A phenylalanine in a loop of the target, a RES domain-containing protein from Opitutae, lies against a cluster of hydrophobic side chains on the 94-residue minibinder that serves as the starting design. All structures and outcomes here are expectations from a structure prediction model, not measurements, and real binding may differ.

Target sequence: MNFRLDYNRSAFAIFEVTFFGGLTPTWREESGFPAIYATEQEAQIEIAEMLILQLGQFIAGEREFDDAQSISDFILPVKVWSDGSIETERGRRFGAEPW

Starting binder sequence: SELIEMLVELIELIKEANESDDEEYLKEARELAKEINEKYNPDGRFKVRVYRDDKHKGKPRYKIIFILGGSKPLVIHPYDDIEDVKKKLEKLLQ

The predicted pose of the binder on its target:
């Protein structure tokens, strides 16, 4: 093969609900690309570990109680492109975002 | 309206908190959110929260969580277009 299309592979990513009613990735790598997980359970564990961390910060006096609460996190199946962007089943593609 | 003006100020404070190392912006944002909730949400039907999002590796990002009635919490991203946010707020708070 002398020309290579971007690879598609299946994975999971974690999303939040936007003010405008859509979903957008929340866990992101330092590069700004969405974090991806091989299984739904790995994504669930990440959500659980973050909640434990936030509650621990509250207990230690480092975070306000309301700020330590979970928000709506959605795990969705995605396809992953070779550049690191992800695509939902509805065809929406998400790349890197700046801070 | 005064409520929408306060919410817009909150968004601007959060944007500054994300762009600056000065913790005063975050402190002011949390105080303003508390004022909004106390003034406009005494029975819990409307609430805003300043949320520290540690999910972006590199540095935390602060966001606004907006809750109206029994709806799901909605996230106002600090880089959302402020005029689009205002228009939606005006519609939701009619």
């Amino acid at each position: 093969m002398n020309f290579r299309l971007d690879y598609n592979r299946s994975a999971f990513a974690i999303f939040e609900v936007t003010f405008f009613g859509g979903l957008t990735p929340t866990w992101r790598e330092e590069s700004g690309f969405p974090a991806i997980y091989a299984t739904e359970q790995e994504a669930q564990i990440e959500i659980a570990e973050m909640l434990i961390l936030q509650l621990g910060q509250f207990i230690a006096g480092e975070r306000e109680f309301d700020d330590a609460q979970s928000i709506s996190d959605f795990i969705l199946p995605v396809k992953v492109w070779s550049d690191g962007s992800i695509e939902t089943e509805r065809g929406r593609r998400f790349g890197a975002e700046p801070w | 309206s005064e409520l929408i003006e306060m919410l817009v100020e909150l968004i601007e404070l959060i944007k500054e908190a994300n762009e600056s190392d000065d913790e005063e912006y975050l402190k002011e944002a949390r105080e303003l959110a508390k004022e909004i909730n106390e003034k406009y949400n005494p029975d819990g039907r409307f609430k805003v929260r300043v949320y520290r999002d540690d999910k972006h590796k590199g540095k935390p990002r602060y966001k606004i969580i907006f809750i109206l009635g029994g709806s799901k919490p909605l996230v106002i991203h600090p880089y959302d277009d402020i005029e689009d946010v205002k228009k939606k707020l005006e519609k939701l708070l009619q």

That phenylalanine is target F19, met by binder F66, L74, I76, V85, K88, L89 and L92, with target F20 beside it. Elsewhere, the binder's first strand and second helix face a polar stretch that includes target R63, D66 and D67. Each mutant is built on, and compared with, the best design so far, called the incumbent.

## Mutant 1: K57P

Binder K57, in the loop after the first strand, makes a backbone hydrogen bond with target R28, packs against target E29 and E30, and forms a salt bridge with E29. K57P ranks higher and becomes the incumbent. The proline has no steady target contact, but the pose shifts: binder Y51 now packs against target Q54 and S70, and binder R30 against target E64, while the loop's backbone bonds to target R28 disappear. Proline may restrict the loop in a way that suits this placement.

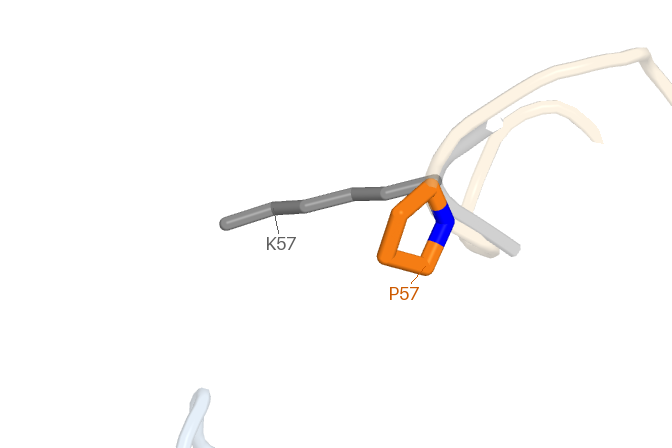
K57P, with the old binder laid onto the new pose and no target residue near enough to draw; close-ups show old side chains in gray, new ones in orange and target residues in blue. Throughout, dashed lines are the polar contacts of just the one model drawn; some don't hold up in repeat predictions, and the text doesn't count them.

## Mutant 2: R52E

Binder R52, on the first strand, hydrogen-bonds to target Q57 and, through its backbone, to target R63 and D67. It also lies close to the like charge of R63. With R52E, predicted binding is far weaker, and the substitution is dropped. The model cannot place this mutant with confidence, so its contacts are unknown. Repulsion from nearby target E62 and D67 may outweigh any attraction to R63.

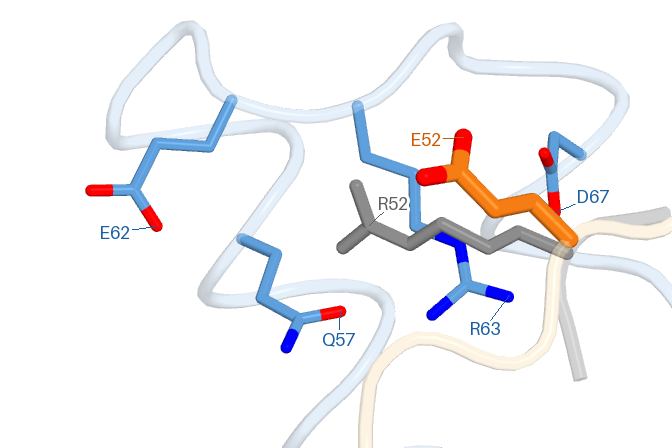
R52E laid onto the earlier design's pose, with target Q57, E62, R63 and D67.

## Mutant 3: R52Q

R52Q puts a neutral amide in place of the same arginine, with its bonds to target Q57, R63 and D67. The mutant ranks level with the incumbent, which stays. Glutamine preserves the backbone hydrogen bonds and packs against target R63. The positive charge thus seems dispensable, which suggests that glutamate's trouble is its negative charge.

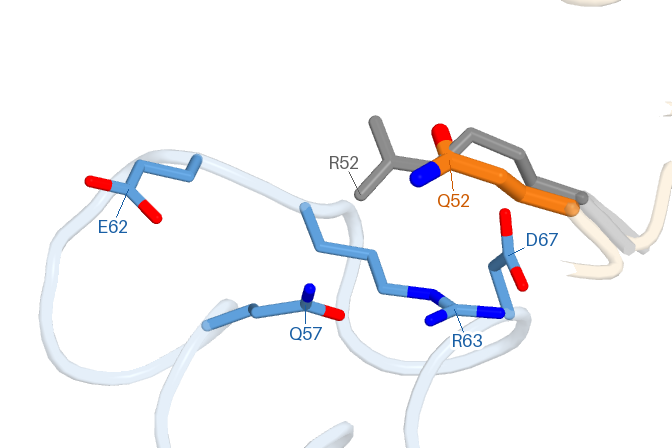
R52Q with target Q57, E62, R63 and D67.

## Mutant 4: K55E

Binder K55 reaches from its loop to rest on target T26, W27 and M50. Reversing its charge is computed to be unfavorable, so lysine remains. Glutamate only grazes target L53, and binder D54 loses its salt bridge to target R63. The shorter, acidic side chain probably packs less well and is repelled by target D73, the lysine's partner in the starting design.

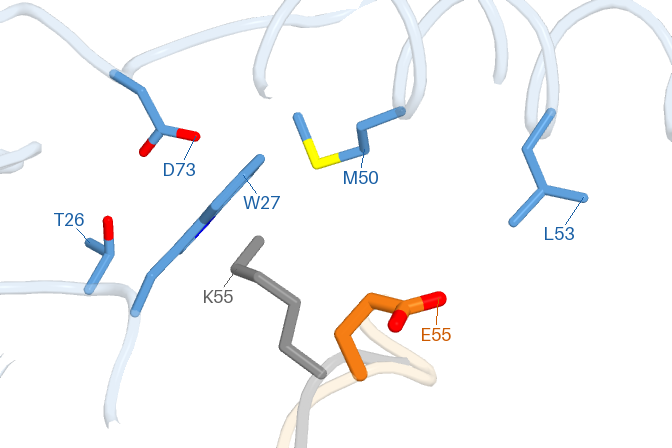
K55E with target T26, W27, M50, L53 and D73.

## Mutant 5: D80Y

Binder D80, in the loop before the third helix, lies against target F20. D80Y strengthens predicted binding and is carried forward. Tyrosine packs against the same residue, and an aromatic ring is plausibly a better neighbor for phenylalanine than a carboxylate, which prefers water. Elsewhere, binder K47 regains a salt bridge to target D66, and binder K88 loses a hydrogen bond to the backbone of target F19.

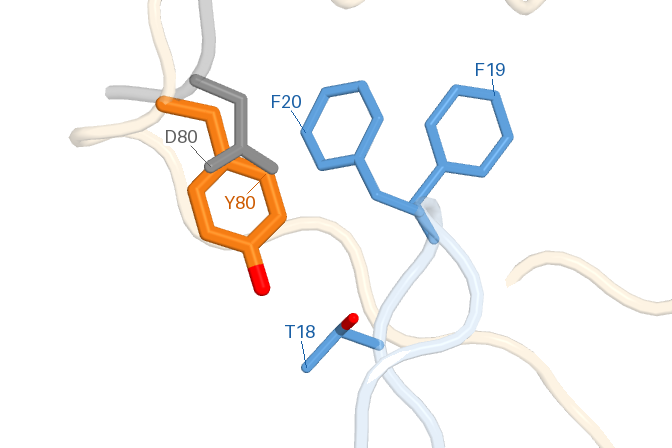
D80Y with target T18, F19 and F20.

## Mutant 6: A33K/R49I

Binder A33, on the second helix, has no lasting target contact. Binder R49, on the first strand, packs against target D66 and Q69, forms a salt bridge with D66 and hydrogen-bonds to target S70. A33K/R49I ranks higher and takes over as the incumbent.

K33 forms salt bridges with target E64 and D66, while I49 packs against target D66, D67 and S70. Binder R30 and K47 lose their salt bridges to target D67 and D66, respectively; binder D54 gains a hydrogen bond to target Q57, and binder K55 pairs with target D73. The helix may now supply the complementary charge while the strand supplies close packing, but neither substitution can be credited alone.

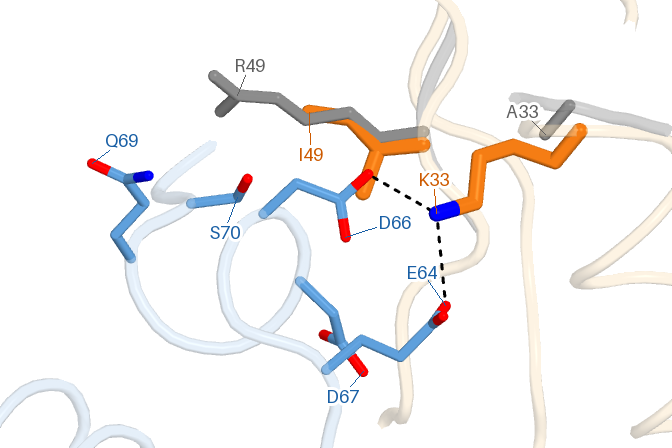
A33K/R49I with target E64, D66, D67, Q69 and S70.

## Mutant 7: K55R

Binder K55 now combines packing on target T26 and W27 with a salt bridge to target D73. K55R leaves predicted binding essentially unchanged and is not adopted. Arginine retains these contacts and also reaches target M50, so either long, positive side chain appears to serve.

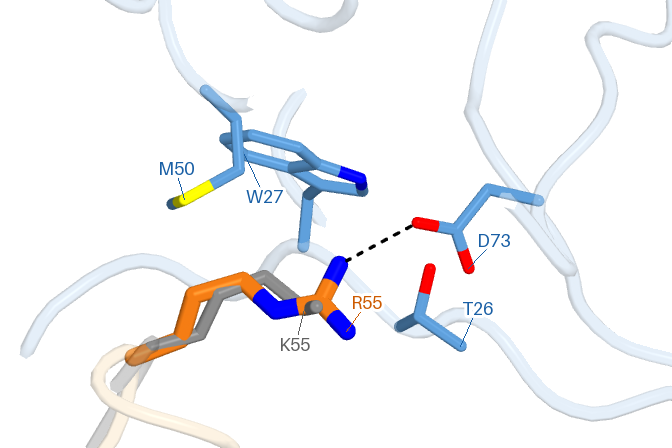
K55R with target T26, W27, M50 and D73.

## Mutant 8: I49M

Binder I49 sits against target D66, D67 and S70. The I49M mutant ranks lower, and isoleucine stays. Of those partners, methionine touches only S70. Isoleucine's compact, branched shape, which also favors a strand, probably fits here better than a flexible chain.

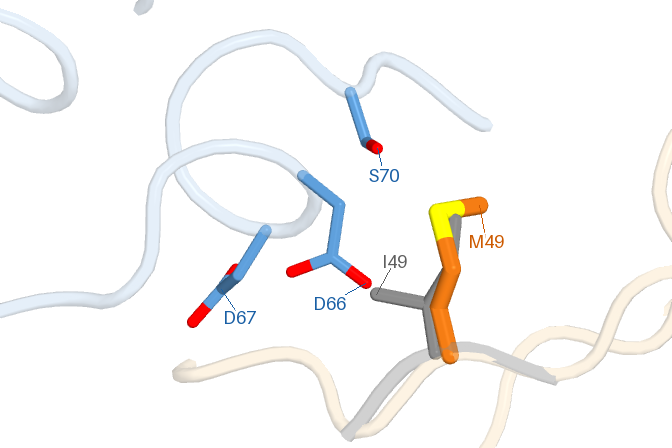
I49M with target D66, D67 and S70.

## Mutant 9: H56N

Binder H56, a loop residue, makes only glancing contact with target W99. The ranking hardly moves with H56N, and the incumbent stands. Asparagine does pack against W99, but this small contact appears to add little.

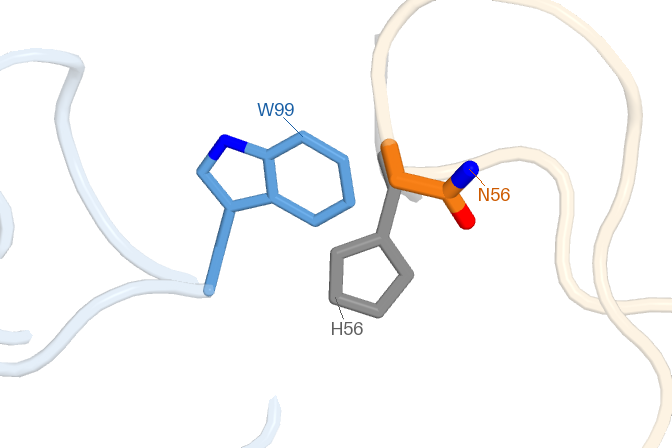
H56N with target W99.

## Mutant 10: R30N

Binder R30, on the second helix, packs against target E64 and forms a salt bridge with it. R30N is computed to be about neutral and is set aside. Asparagine keeps the packing, but both R30's salt bridge and that of binder K33 to target E64 are lost. Charge pairing with this glutamate seems to count for little, perhaps because water competes for it.

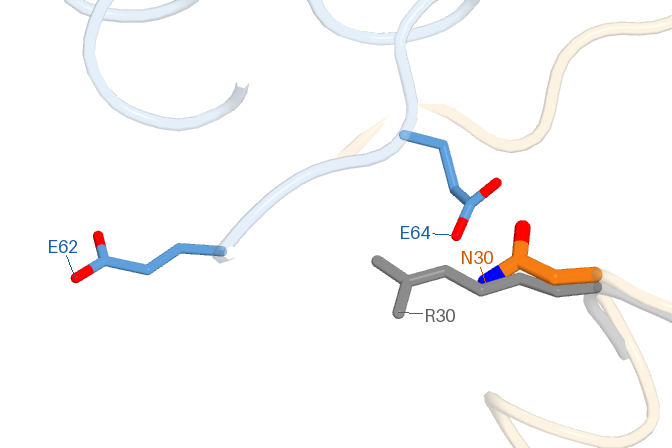
R30N with target E62 and E64.

## Mutant 11: Y51K/K55R

Binder Y51, on the first strand, hydrogen-bonds to target Q54 and packs against target Q54 and S70; binder K55 contacts target T26, W27 and D73. Y51K/K55R ranks about the same as the incumbent and does not replace it. K51 hydrogen-bonds to target Q54 and S70 and forms a salt bridge with target D67, while R55 adds a hydrogen bond to target T26. These gains may be offset by the loss of ring packing and by K51 approaching the positive target R63.

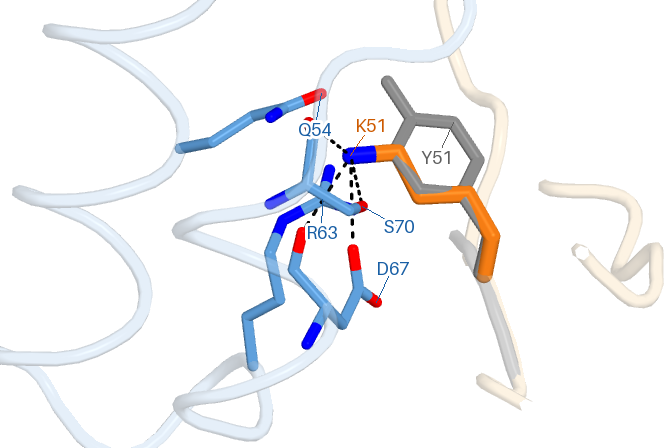
Y51K with target Q54, R63, D67 and S70.

## Mutant 12: E23R/K63Q

Binder E23, on the second helix, has no steady contact with the target, whereas binder K63, on the second strand, forms a salt bridge with target E16. Predicted binding is weaker for E23R/K63Q, and both substitutions are discarded. Neither new residue engages the target consistently, and binder D54, K55 and I65 also lose contacts. The missing bridge to target E16 is the likeliest cause, although an effect of E23R cannot be excluded.

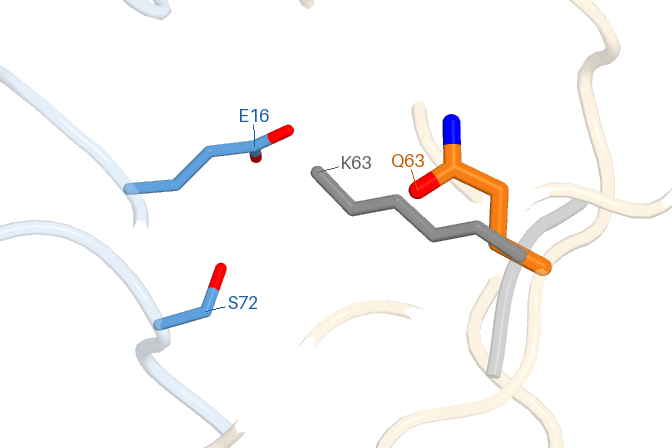
K63Q with target E16 and S72.

## Mutant 13: L74F

Binder L74, on the third strand, packs against target V17, T18 and F19. Enlarging it to phenylalanine lowers the ranking, so leucine is retained. The ring touches target V17 and F19 but no longer T18. A rigid aromatic group may fit poorly here, beside the backbone hydrogen bonds that join binder V75 to the target.

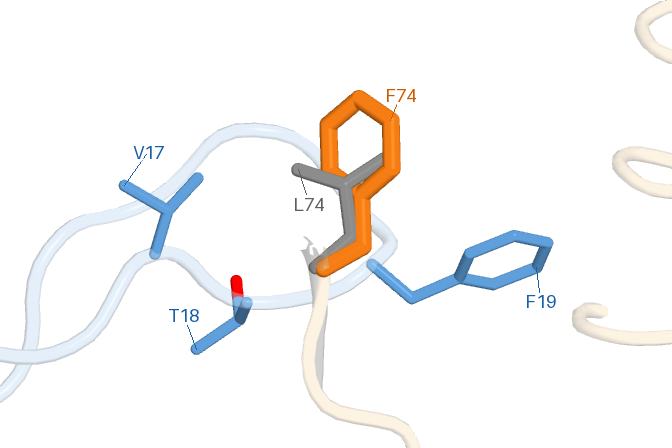
L74F with target V17, T18 and F19.

## Mutant 14: I49D

I49D places a carboxylate where binder I49 packs against target D66, D67 and S70. The substitution is computed to be unfavorable and is not kept. Aspartate hydrogen-bonds to target S70, but gives up the packing and sits near the like charge of target D66. As with methionine, lost packing is a likely cost, here joined by repulsion.

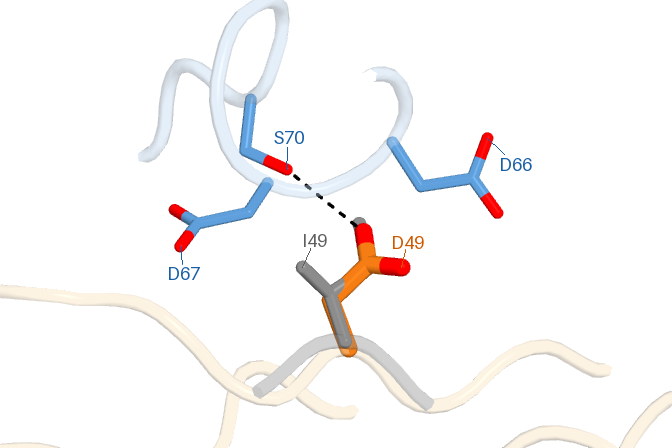
I49D with target D66, D67 and S70.

## Mutant 15: R52Q

R52Q recurs on the current incumbent, where binder R52 packs against target R63 and makes backbone hydrogen bonds to target R63 and D67. Again predicted binding is much the same, and arginine remains. Glutamine keeps those contacts, though binder K55 loses its salt bridge to target D73. The result supports a role played mainly by the backbone at this position.

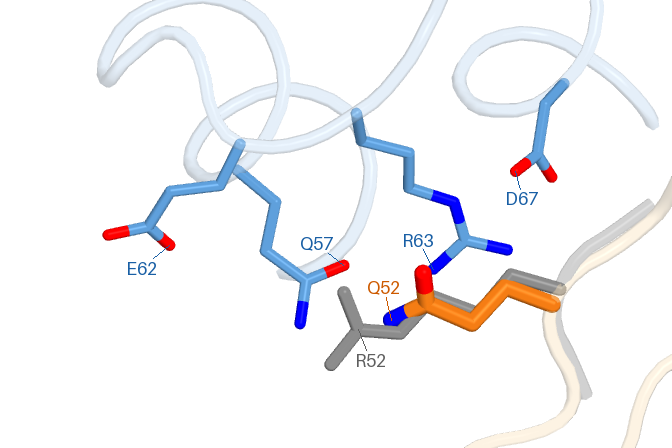
R52Q in the current incumbent, with target Q57, E62, R63 and D67.

## Mutant 16: Y51R

Y51R replaces the binder tyrosine that packs against target Q54 and S70 and hydrogen-bonds to Q54. The mutant ranks neither higher nor lower to any clear degree, so tyrosine stays. Arginine forms a salt bridge with target D67 and hydrogen-bonds to target S70 and S72, but leaves Q54 and comes near the like charge of target R63. The binder K55 bridge to target D73 also disappears. As with lysine here, gains and losses appear to balance.

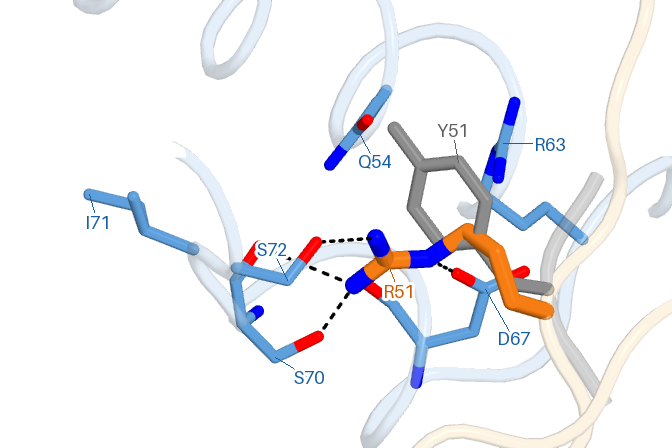
Y51R with target Q54, R63, D67, S70, I71 and S72.

## Mutant 17: I11V/E28R

Binder I11, on the first helix, and binder E28, on the second, both lack steady target contacts. I11V/E28R makes no appreciable difference to the ranking and is not carried forward. The new residues also stay clear of the target, consistent with positions outside the interface.

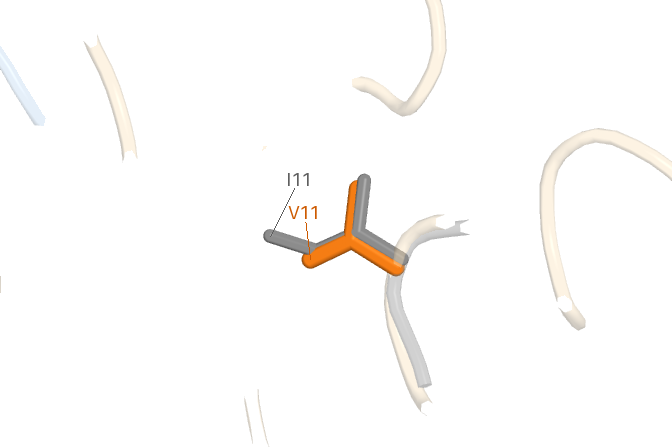
I11V, with no target residue close enough to draw.

## Mutant 18: K88M

Binder K88, on the third helix, lies against target F19 and F20. With K88M, predicted binding holds about steady, and the incumbent is unchanged. Methionine covers the same rings; binder Y80 gains contact with target T18, while binder K55 loses its bridge to target D73. Lysine's hydrocarbon stem probably already provides the packing that methionine offers.

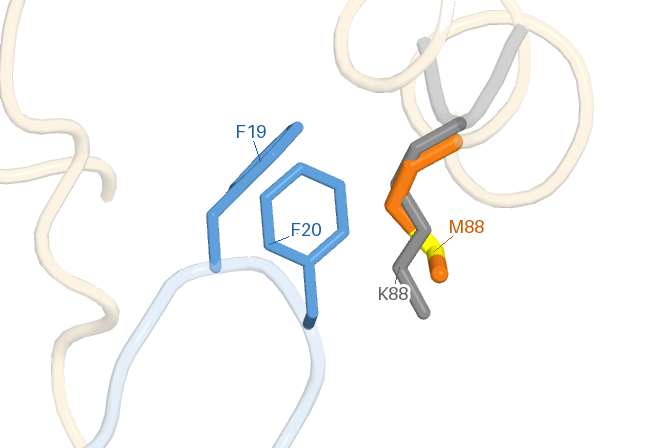
K88M with target F19 and F20.

## Mutant 19: K47R

Binder K47, on the first strand, now only brushes target D66. K47R ranks on a par with the incumbent and is left out. Arginine makes no persistent target contact, suggesting that this position contributes little in the present pose.

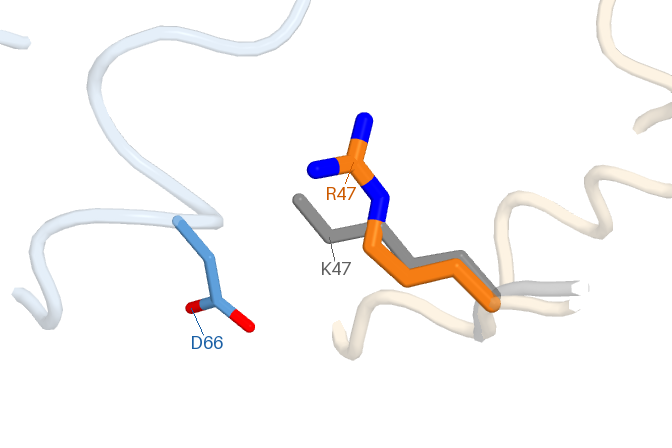
K47R with target D66.

## The final design

The best design overall is mutant 6, which carries A33K/R49I/K57P/D80Y. It ranks far higher than the starting design, and its interface is predicted with confidence. In this structure, binder P57 packs against target W99.

Final binder sequence: SELIEMLVELIELIKEANESDDEEYLKEARELKKEINEKYNPDGRFKVIVYRDDKHPGKPRYKIIFILGGSKPLVIHPYYDIEDVKKKLEKLLQ

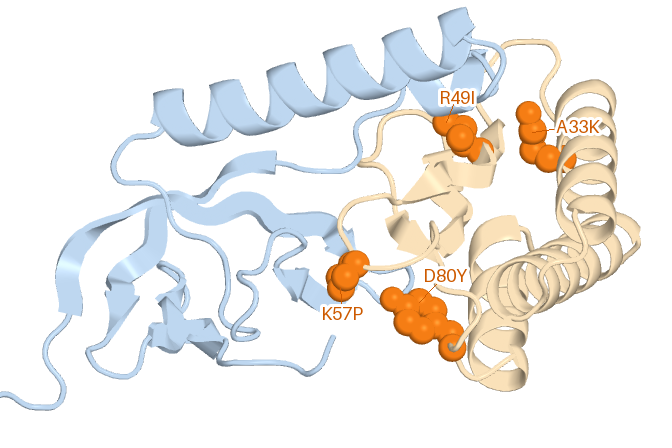
The final complex, with the target in pale blue, the binder in pale orange and the side chains that differ from the start as orange spheres.

## What the target wants from a binder

The predictions favor a hydrophobic cradle for target F19, formed by binder F66, L74, I76, V85, L89 and L92, although of these only L74 is tested. Next to it, the backbone of binder V75 pairs with target V17 and F19. Leucine is preferred to phenylalanine at binder position 74, and tyrosine to aspartate at 80, against target F20. Either lysine or methionine can cover both target rings from position 88.

Along the polar stretch, the predictions favor isoleucine over methionine or aspartate at binder position 49, accompanied by a lysine at 33 that reaches target E64 and D66. Binder position 52 contributes backbone hydrogen bonds and accepts arginine or glutamine, while 51 accepts tyrosine or a long basic side chain. Position 55 suits lysine or arginine, lying on target T26 and W27 near D73, and proline is favored over lysine at 57. Binder K63 is probably worth keeping opposite target E16.

The clearest thing to avoid is an acidic side chain at binder position 49, 55 or, above all, 52, each of which lies near target carboxylates. Extra polar contacts alone do not reliably strengthen predicted binding.